# Designing a minibinder for an HTH merR-type domain-containing protein

The target, an HTH merR-type domain-containing protein from Bacillales (possibly one domain of it): MPFSIKQASDKLGCPAHTIRYYEKEGLLPNITRDEHGNRIFEQKDLNWIKLMTCFRRTGMKVAALKQIVDLAMQGDSTIPQRRAILEEHQKELHRQQLELNEAFYAVNHKLSIYDGIQKGTVVPGRDLGMDEGKLQ

The starting binder, a helical design of 82 residues: SDLEDEIEDAIDEILEILFDQADDSEEREKAMDQLTDLPYDGMVDVFRILAAKLSDPEAAAIVEKYIDELEELVEEMEEAEQ

Predicted structure:
């Protein structure tokens, strides 16, 4: 089923100006136009926009995405090169995951302390594992 | 909504001018990164900062006019949502 840019934007939760930016940067090479010049999106295009947005939010550069698109247009012989680009992003995702895990650990620890204070079982500052003068 | 469509069209016109003035895709990407996840009134603020950095005074004047139009549309949308 074809989608207008407004329908694509609403379905993806992605602003129309961002979708237009992706097209202008060469990241949407298969977008067609109707007889009135309006962009026509297919479900595969929405899937690709959603994937690109996810990669962008986790730090992938537009140049890297453009490289993947250009390589994909050359056919399956470029899969090793496309794989290498994604493997570099995978390393970055692992680094981000470790940082997020550390943040969860810290937040959960702090919440546990506050729960104990509210219940009268914990003295403030003792259970942080940190000097009182450095973090409180 | 029709007002949201007008806002998005105004944003696209502003971006077209800014990108015409940009040296390369990296500069365009930096601009888009500054705009990511902002509400429309926050985008107005960032657009004015970017316009102030333009070296071509004619382009700067044109984009400031479009930013004024965008700001009016955003204010109209915010009033309608109250």

The site on the target is largely helical and rich in positive charge, with Lys6, Arg20, Lys24, Arg56, Arg57 and Lys61. It also offers the rings of His17 and Tyr21, the acidic Glu25, and the nonpolar Ala16, Val62 and Ala63. The binder faces it mainly with its first two helices.

Every structure and outcome here comes from computation, with nothing measured at the bench. Each round makes replacements in the best design so far, called the reference, and is judged against it. Below, residues belong to the binder unless marked as the target's.

## Round 1

What happens when Ile11Thr and Met32Gln are made together?

Predicted affinity falls sharply, and neither is kept. In the reference, Ile11 in helix 1 rests against target His17, and Met32 in helix 2 against target Tyr21. The variant cannot be placed reliably on the target. Both replacements add polarity where nonpolar side chains cover rings, a plausible cost, but their effects cannot be separated.

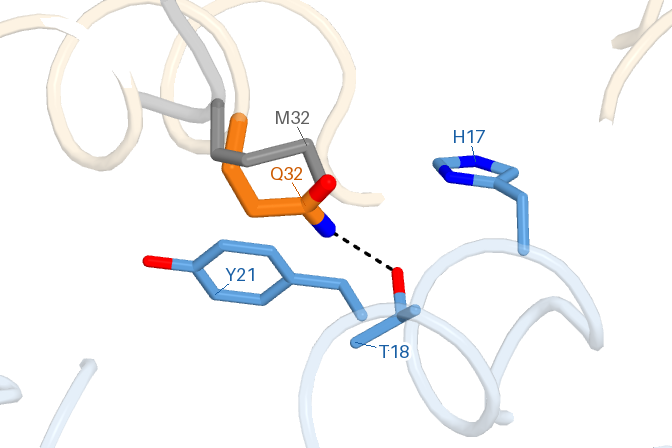
Met32Gln is shown with the old side chain in gray, the new one in orange, and target His17, Thr18 and Tyr21 in blue. These views use one predicted model apiece and draw its polar contacts as dashes; only those that persist from model to model count as bonds in the text.

## Round 2

How does the design fare with Asp12His and Ser25Ile?

It is far less likely to bind, by the model, so the reference stands. Asp12 in helix 1 lies against target Arg20 and forms a salt bridge with target Lys24, while Ser25 in helix 2 only grazes target Glu25. Removing an acid between two basic residues could explain the loss, although the variant yields no trustworthy arrangement to inspect and neither replacement is tested alone.

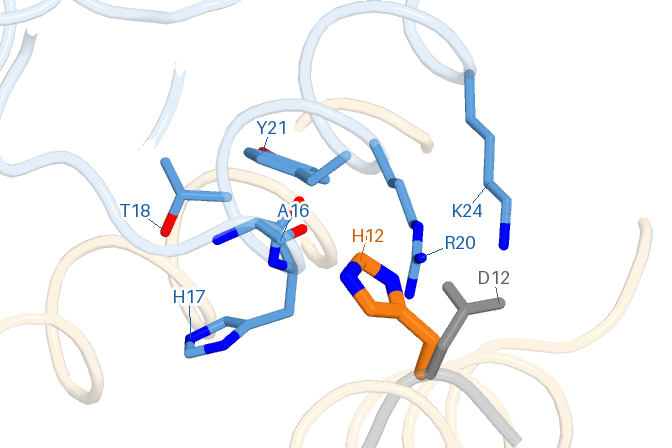
Asp12His, with the variant overlaid on the reference's pose, appears near target His17, Arg20, Tyr21 and Lys24.

## Round 3

What does Glu4Asp do?

Computed binding is about the same, and Glu4 stays. This helix 1 glutamate brushes target Lys6, whereas the shorter aspartate makes no lasting contact. With the charge preserved and only a marginal contact at stake, there seems little to lose.

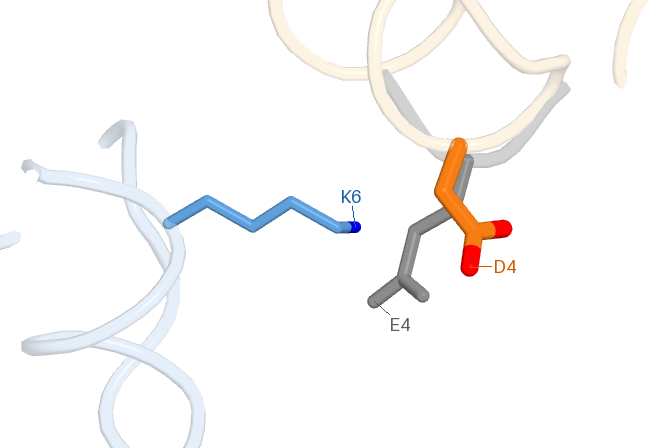
Glu4Asp is drawn with target Lys6.

## Round 4

What follows from Glu29Gly?

The replacement is predicted to destabilize the complex severely and is discarded. From helix 2, Glu29 nestles against target Arg56, Lys61 and Val62, forming a salt bridge with the arginine and a hydrogen bond to the valine's backbone. Glycine has no side chain for these jobs and may also loosen the helix. No dependable binding position emerges for the variant.

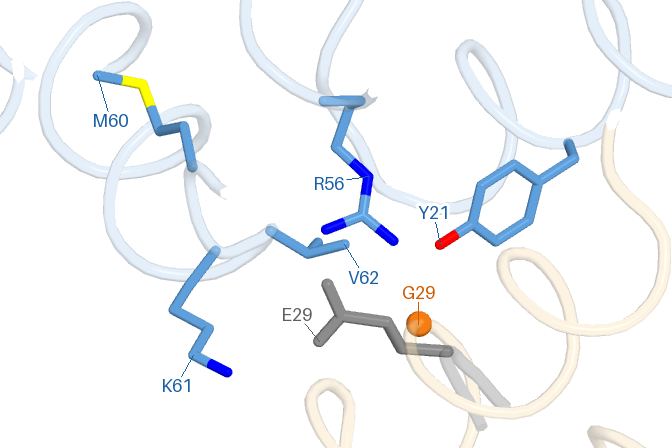
Glu29Gly is shown among target Tyr21, Arg56, Met60, Lys61 and Val62.

## Round 5

How does Ala22Met affect the complex?

The variant is predicted to bind more tightly and becomes the reference. Position 22 lies in a loop, where neither alanine nor methionine keeps a hold on the target, so direct contacts do not explain the gain.

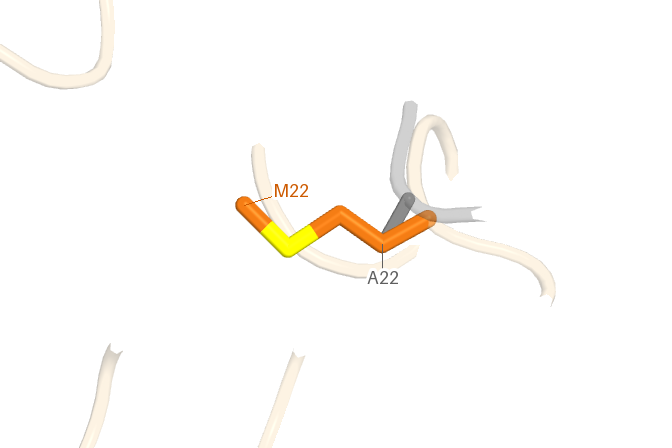
Ala22Met is shown with no target residue near enough to draw.

## Round 6

What is the effect of Glu8Asp?

Computed binding goes down, and Glu8 is retained. This helix 1 residue sits against target Ala16 and His17, with hydrogen bonds to the histidine's backbone and side chain. Aspartate keeps these contacts and adds a salt bridge to target Arg20, but Met43 in helix 3 loses its packing against target His17. Perhaps reaching the same partners with a shorter side chain shifts the binder unfavorably.

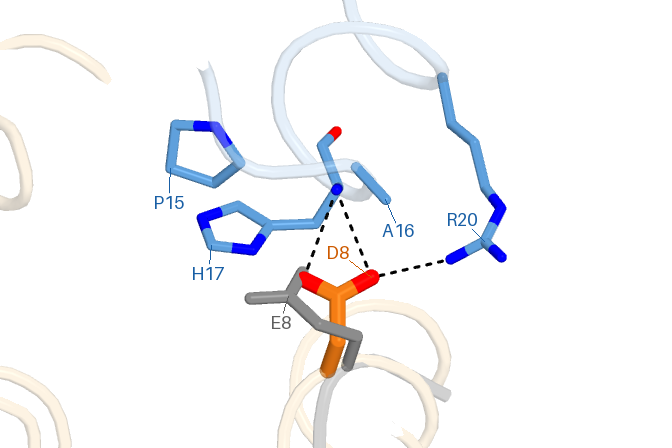
Glu8Asp appears beside target Pro15, Ala16, His17 and Arg20.

## Round 7

Where does Asp37Gly leave the design?

Predicted affinity hardly moves, and the reference is unchanged. Asp37, in a loop, forms a salt bridge with target Arg57, while glycine has no persistent contact. That charge pair therefore appears dispensable, at least when glycine takes the position.

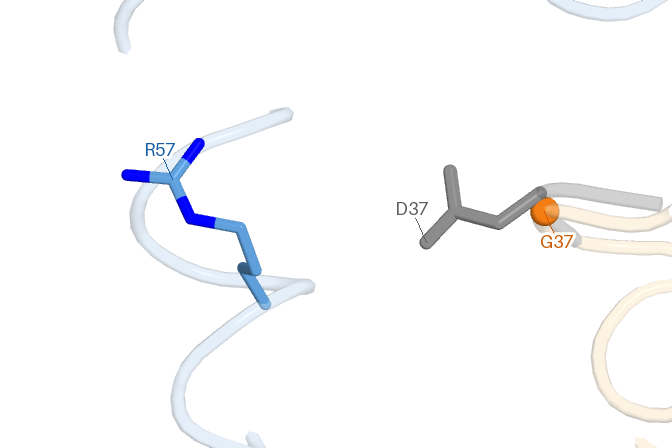
Asp37Gly is drawn with target Arg57.

## Round 8

What does Asp37Leu do at the same position?

This variant is predicted to bind more weakly and is set aside. Leucine also gives up the bridge to target Arg57 and finds no regular partner. Since glycine loses that bridge without evident cost, the likelier problem is leucine itself, whose nonpolar bulk may suit this loop poorly.

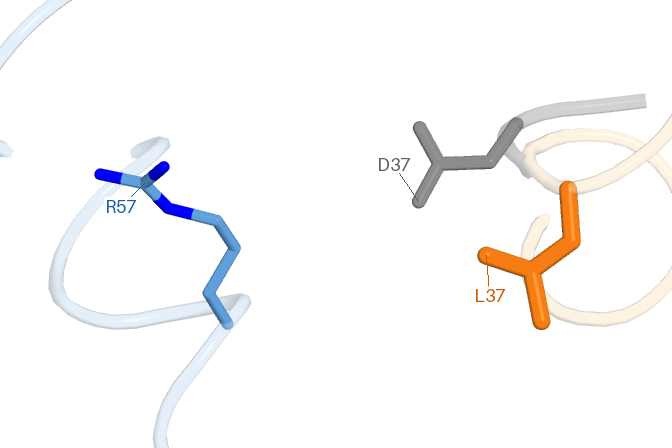
Asp37Leu is shown alongside target Arg57.

## Round 9

What comes of combining Glu8Lys with Phe19Leu?

Predicted affinity falls, and both are dropped. Lys8 loses the glutamate's grip on target Ala16 and His17, and Leu19, further along helix 1, only skims the target Tyr21 that phenylalanine presses against. Asp9's bridge and Asp12's packing with target Arg20 disappear, as does Met43's packing with target His17, though Asp20 gains a bridge to target Lys24. Both a positive charge facing a basic surface and the missing ring could contribute.

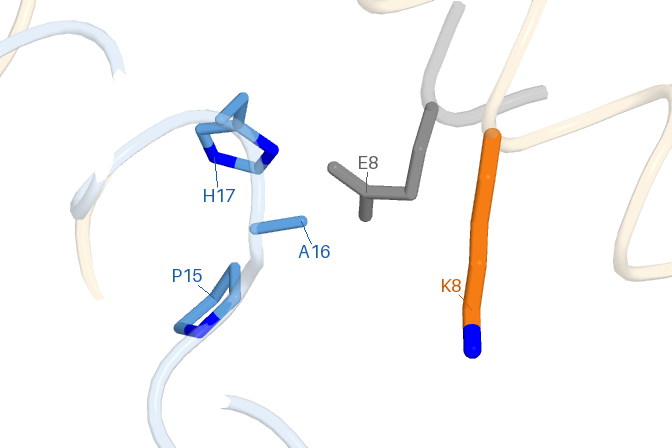
Glu8Lys is pictured with target Pro15, Ala16 and His17.

## Round 10

How do Phe19Leu and Asp41Pro perform together?

The pair is predicted to destabilize the complex and is not adopted. Leu19 makes only glancing contact with target Tyr21 and Lys24, and position 41 in helix 3 has no stable target contact before or after. Asp20 again bridges to target Lys24, but Glu8 loses its packing against target Ala16 and His17 and its backbone hydrogen bond. Leu19 is a recurring suspect, although proline could also distort its helix.

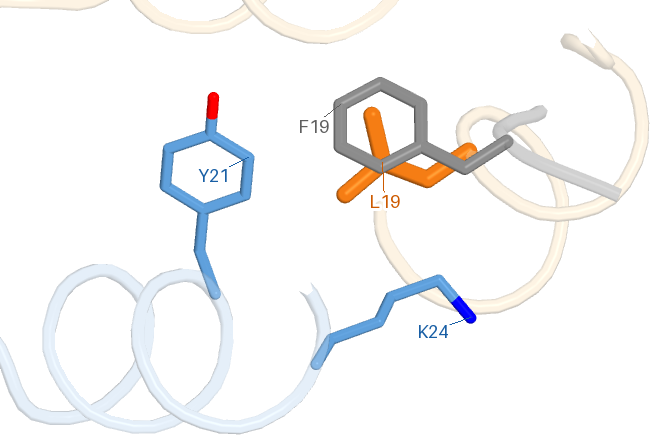
Phe19Leu appears with target Tyr21 and Lys24.

## Round 11

What happens with Asp5Glu and Ile11Ala, both in helix 1?

By the model, the design is less likely to bind, so the reference holds. Glu5 still lies against target Lys6 but lacks the salt bridge that Asp5 makes. Ala11 still meets target His17, with less nonpolar surface to offer. Glu8 gains a hydrogen bond to the backbone of target Ala16, while Met43 no longer packs against target His17. Thinner cover over that ring or the lost bridge might be responsible.

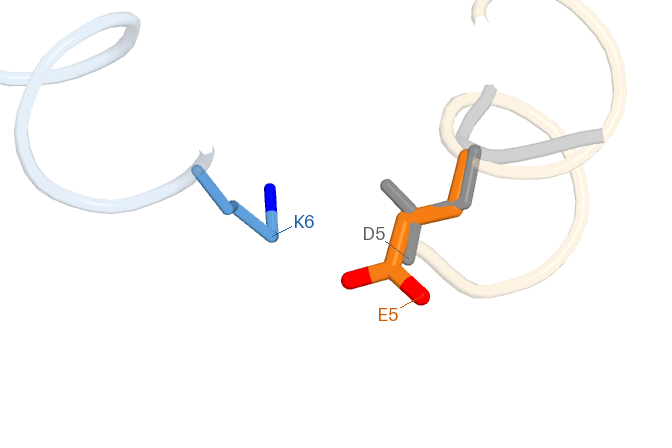
Asp5Glu is drawn beside target Lys6.

## Round 12

What do the neighboring replacements Leu15Tyr and Glu16Phe do?

Computed binding goes down steeply, and neither is carried forward. In the reference's first helix, Leu15 leans on target His17 and Glu16 lightly touches target Lys24. Two large rings may crowd this stretch, and one also removes an acid near a lysine. The variant's placement is too uncertain to check either idea.

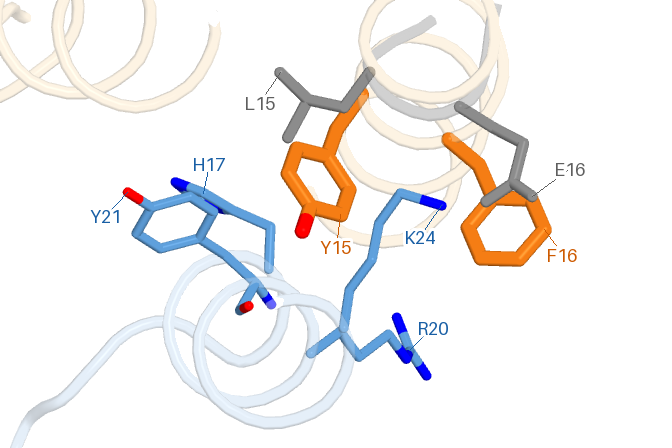
Leu15Tyr and Glu16Phe are shown with target His17, Arg20, Tyr21 and Lys24.

## Round 13

How does the complex respond to Phe19Trp?

Predicted affinity falls, leaving Phe19 in place. Tryptophan preserves the packing against target Tyr21 and extends it to target Lys24, so the contacts alone do not account for the decline. Since the leucine variants also fare worse, phenylalanine may simply have the best-fitting size and shape of the three.

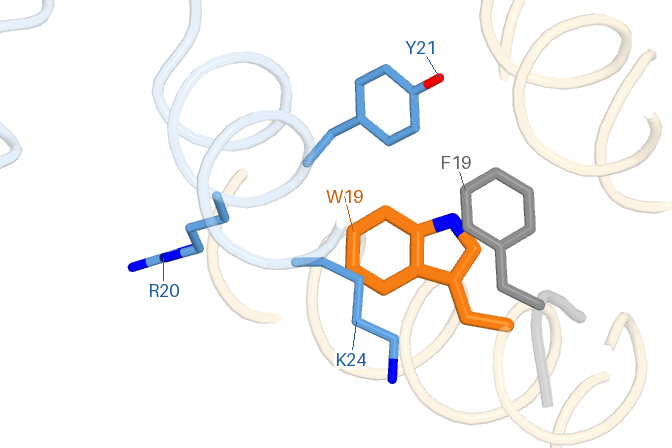
Phe19Trp is pictured near target Arg20, Tyr21 and Lys24.

## Round 14

What results from Ser25Ile together with Met43Ile?

Predicted affinity rises, and both join Met22 in the reference. Where serine only grazes target Glu25, Ile25 settles against target Val62 and Ala63, a good chemical match for a nonpolar side chain. Ile43 touches target His17 more lightly than methionine does, and Asp12 loses a salt bridge it makes with target Arg20 in the outgoing reference. The new hydrophobic contact is a plausible source of the gain, but neither replacement is isolated. The result also points to Asp12His as the likelier trouble in round 2.

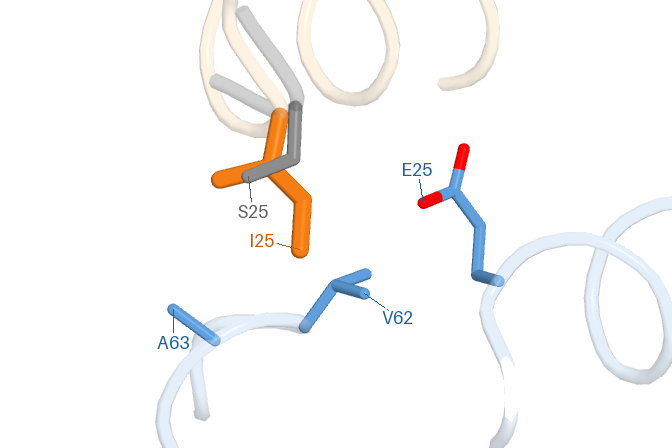
Ser25Ile is shown with target Glu25, Val62 and Ala63.

## Round 15

How does the design do with Asp12Thr and Tyr66Leu?

It is predicted to bind more weakly, and the pair is rejected. Thr12 stays against target Arg20 and hydrogen-bonds to it, but a neutral side chain cannot keep the salt bridge to target Lys24. Position 66 in helix 4 engages the target in neither form. The lost charge is a reasonable explanation, though Tyr66Leu could affect the binder's own fold.

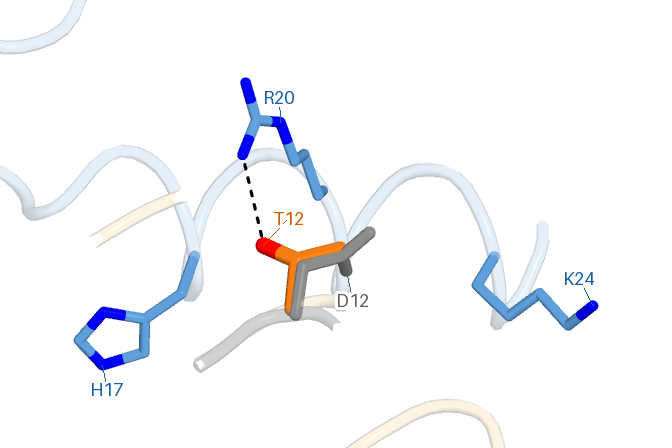
Asp12Thr appears among target His17, Arg20 and Lys24.

## Round 16

What is the effect of Glu29Tyr?

The design is much less likely to bind, by the model, and Glu29 remains. Tyrosine lies against target Tyr21, Tyr22, Glu25, Leu27 and Val62, but forfeits the bridge to target Arg56 and the backbone hydrogen bond to target Val62. Charge pairs also rearrange in helix 1: Glu8 and Asp12 take over target Arg20 from Asp9, and Asp12 releases target Lys24. With glycine also faring badly, the position seems to need glutamate's polar interactions, which added bulk does not replace.

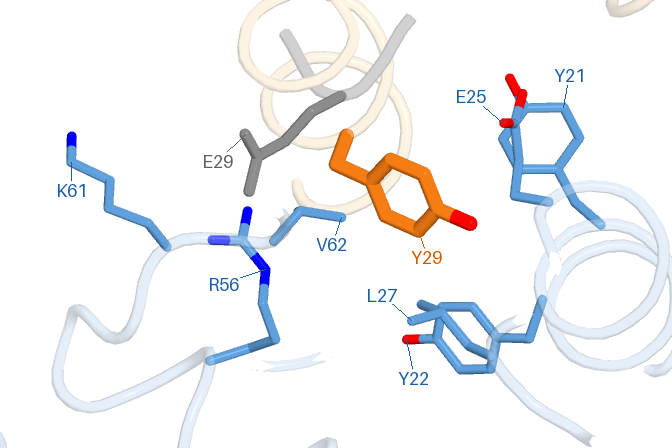
Glu29Tyr is drawn with target Tyr21, Tyr22, Glu25, Leu27, Arg56, Lys61 and Val62.

## Round 17

What comes of Glu16Asp?

Computed binding holds roughly level, so Glu16 stays. Aspartate turns a faint contact with target Lys24 into a salt bridge. That lysine already pairs with Asp12 in the reference, which may be why another acidic partner adds little.

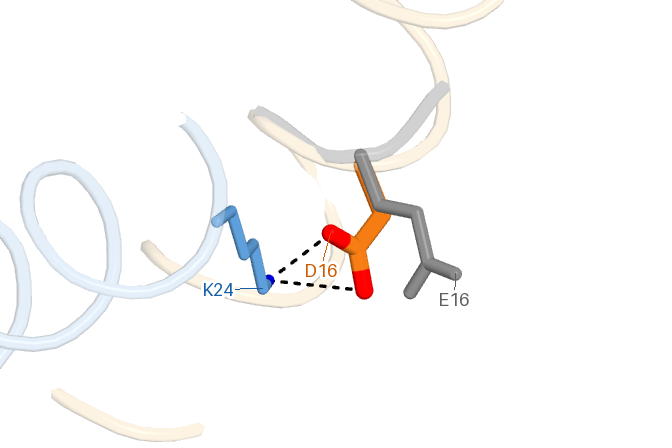
Glu16Asp is shown next to target Lys24.

## Round 18

What does Asp5Glu do on its own?

Predicted affinity is essentially unchanged, and the replacement is not kept. In this reference Asp5 scarcely reaches target Lys6, while the longer glutamate rests against it. Tolerance of either acid suggests that Ile11Ala carries the cost in round 11, though the two rounds start from different references.

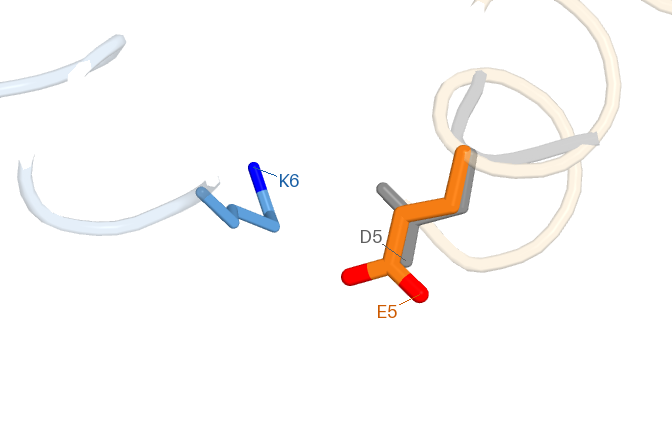
Asp5Glu appears with target Lys6.

## Round 19

How do Glu6Gln and Ile62Glu affect the design?

By the model, it is about as likely to bind as before, and the reference stands. Binder positions 6, in helix 1, and 62, in helix 4, make no sustained target contact with either the old or the new side chains, which fits the lack of effect.

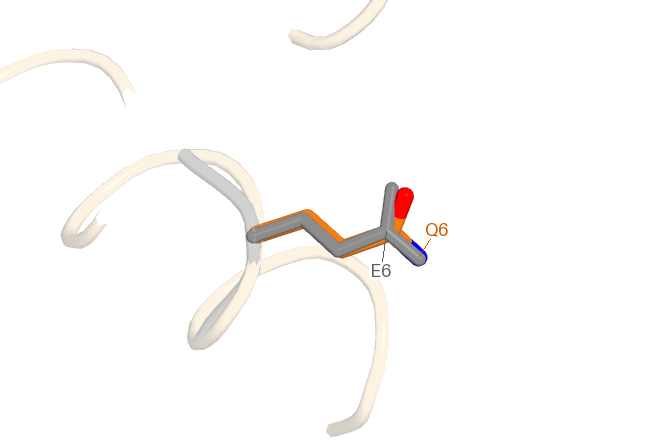
Glu6Gln is pictured with no target residue close enough to include.

## The best design and what the target wants

The best design overall is that of round 14, carrying Ala22Met, Ser25Ile and Met43Ile, and it is predicted to bind far more tightly than the starting binder.

Its sequence: SDLEDEIEDAIDEILEILFDQMDDIEEREKAMDQLTDLPYDGIVDVFRILAAKLSDPEAAAIVEKYIDELEELVEEMEEAEQ

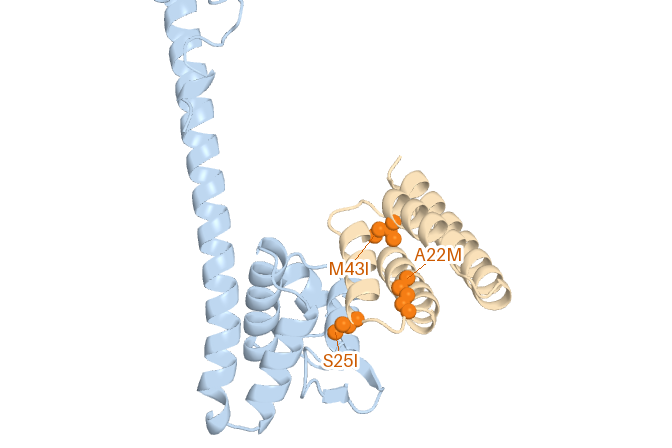
The whole final complex shows the target in pale blue and the binder in pale orange, with side chains that differ from the start as orange spheres.

The predictions favor a binder that meets this basic site with well-placed acids. The clearest case is Glu29, which engages target Arg56 and the backbone of target Val62. Position 8 does better with glutamate than aspartate against target Ala16 and His17. Paired replacements suggest keeping Asp12 between target Arg20 and Lys24. Further salt bridges join Asp9 to target Arg20, Arg28 to target Glu25, and Asp33 to target Arg56, but their importance is untested.

Among these charges, the predictions favor nonpolar side chains of fitting size: Ile11 on target His17, Phe19 and Met32 on target Tyr21, and Ile25 on target Val62 and Ala63. Of these, only position 19 is tested alone. Met22 is also favored, for reasons the contacts leave open.

The modelled results argue against glycine or tyrosine at 29, tryptophan at 19 and leucine at 37. With less certainty, because the replacements come in pairs, they discourage removing the acid at 8 or 12, making the residues over the target's rings smaller or more polar, and putting aromatic rings at both 15 and 16. Exchanging one acid for another at 4, 5 or 16 alone matters little, and an extra salt bridge or broader contact does not by itself promise higher predicted affinity.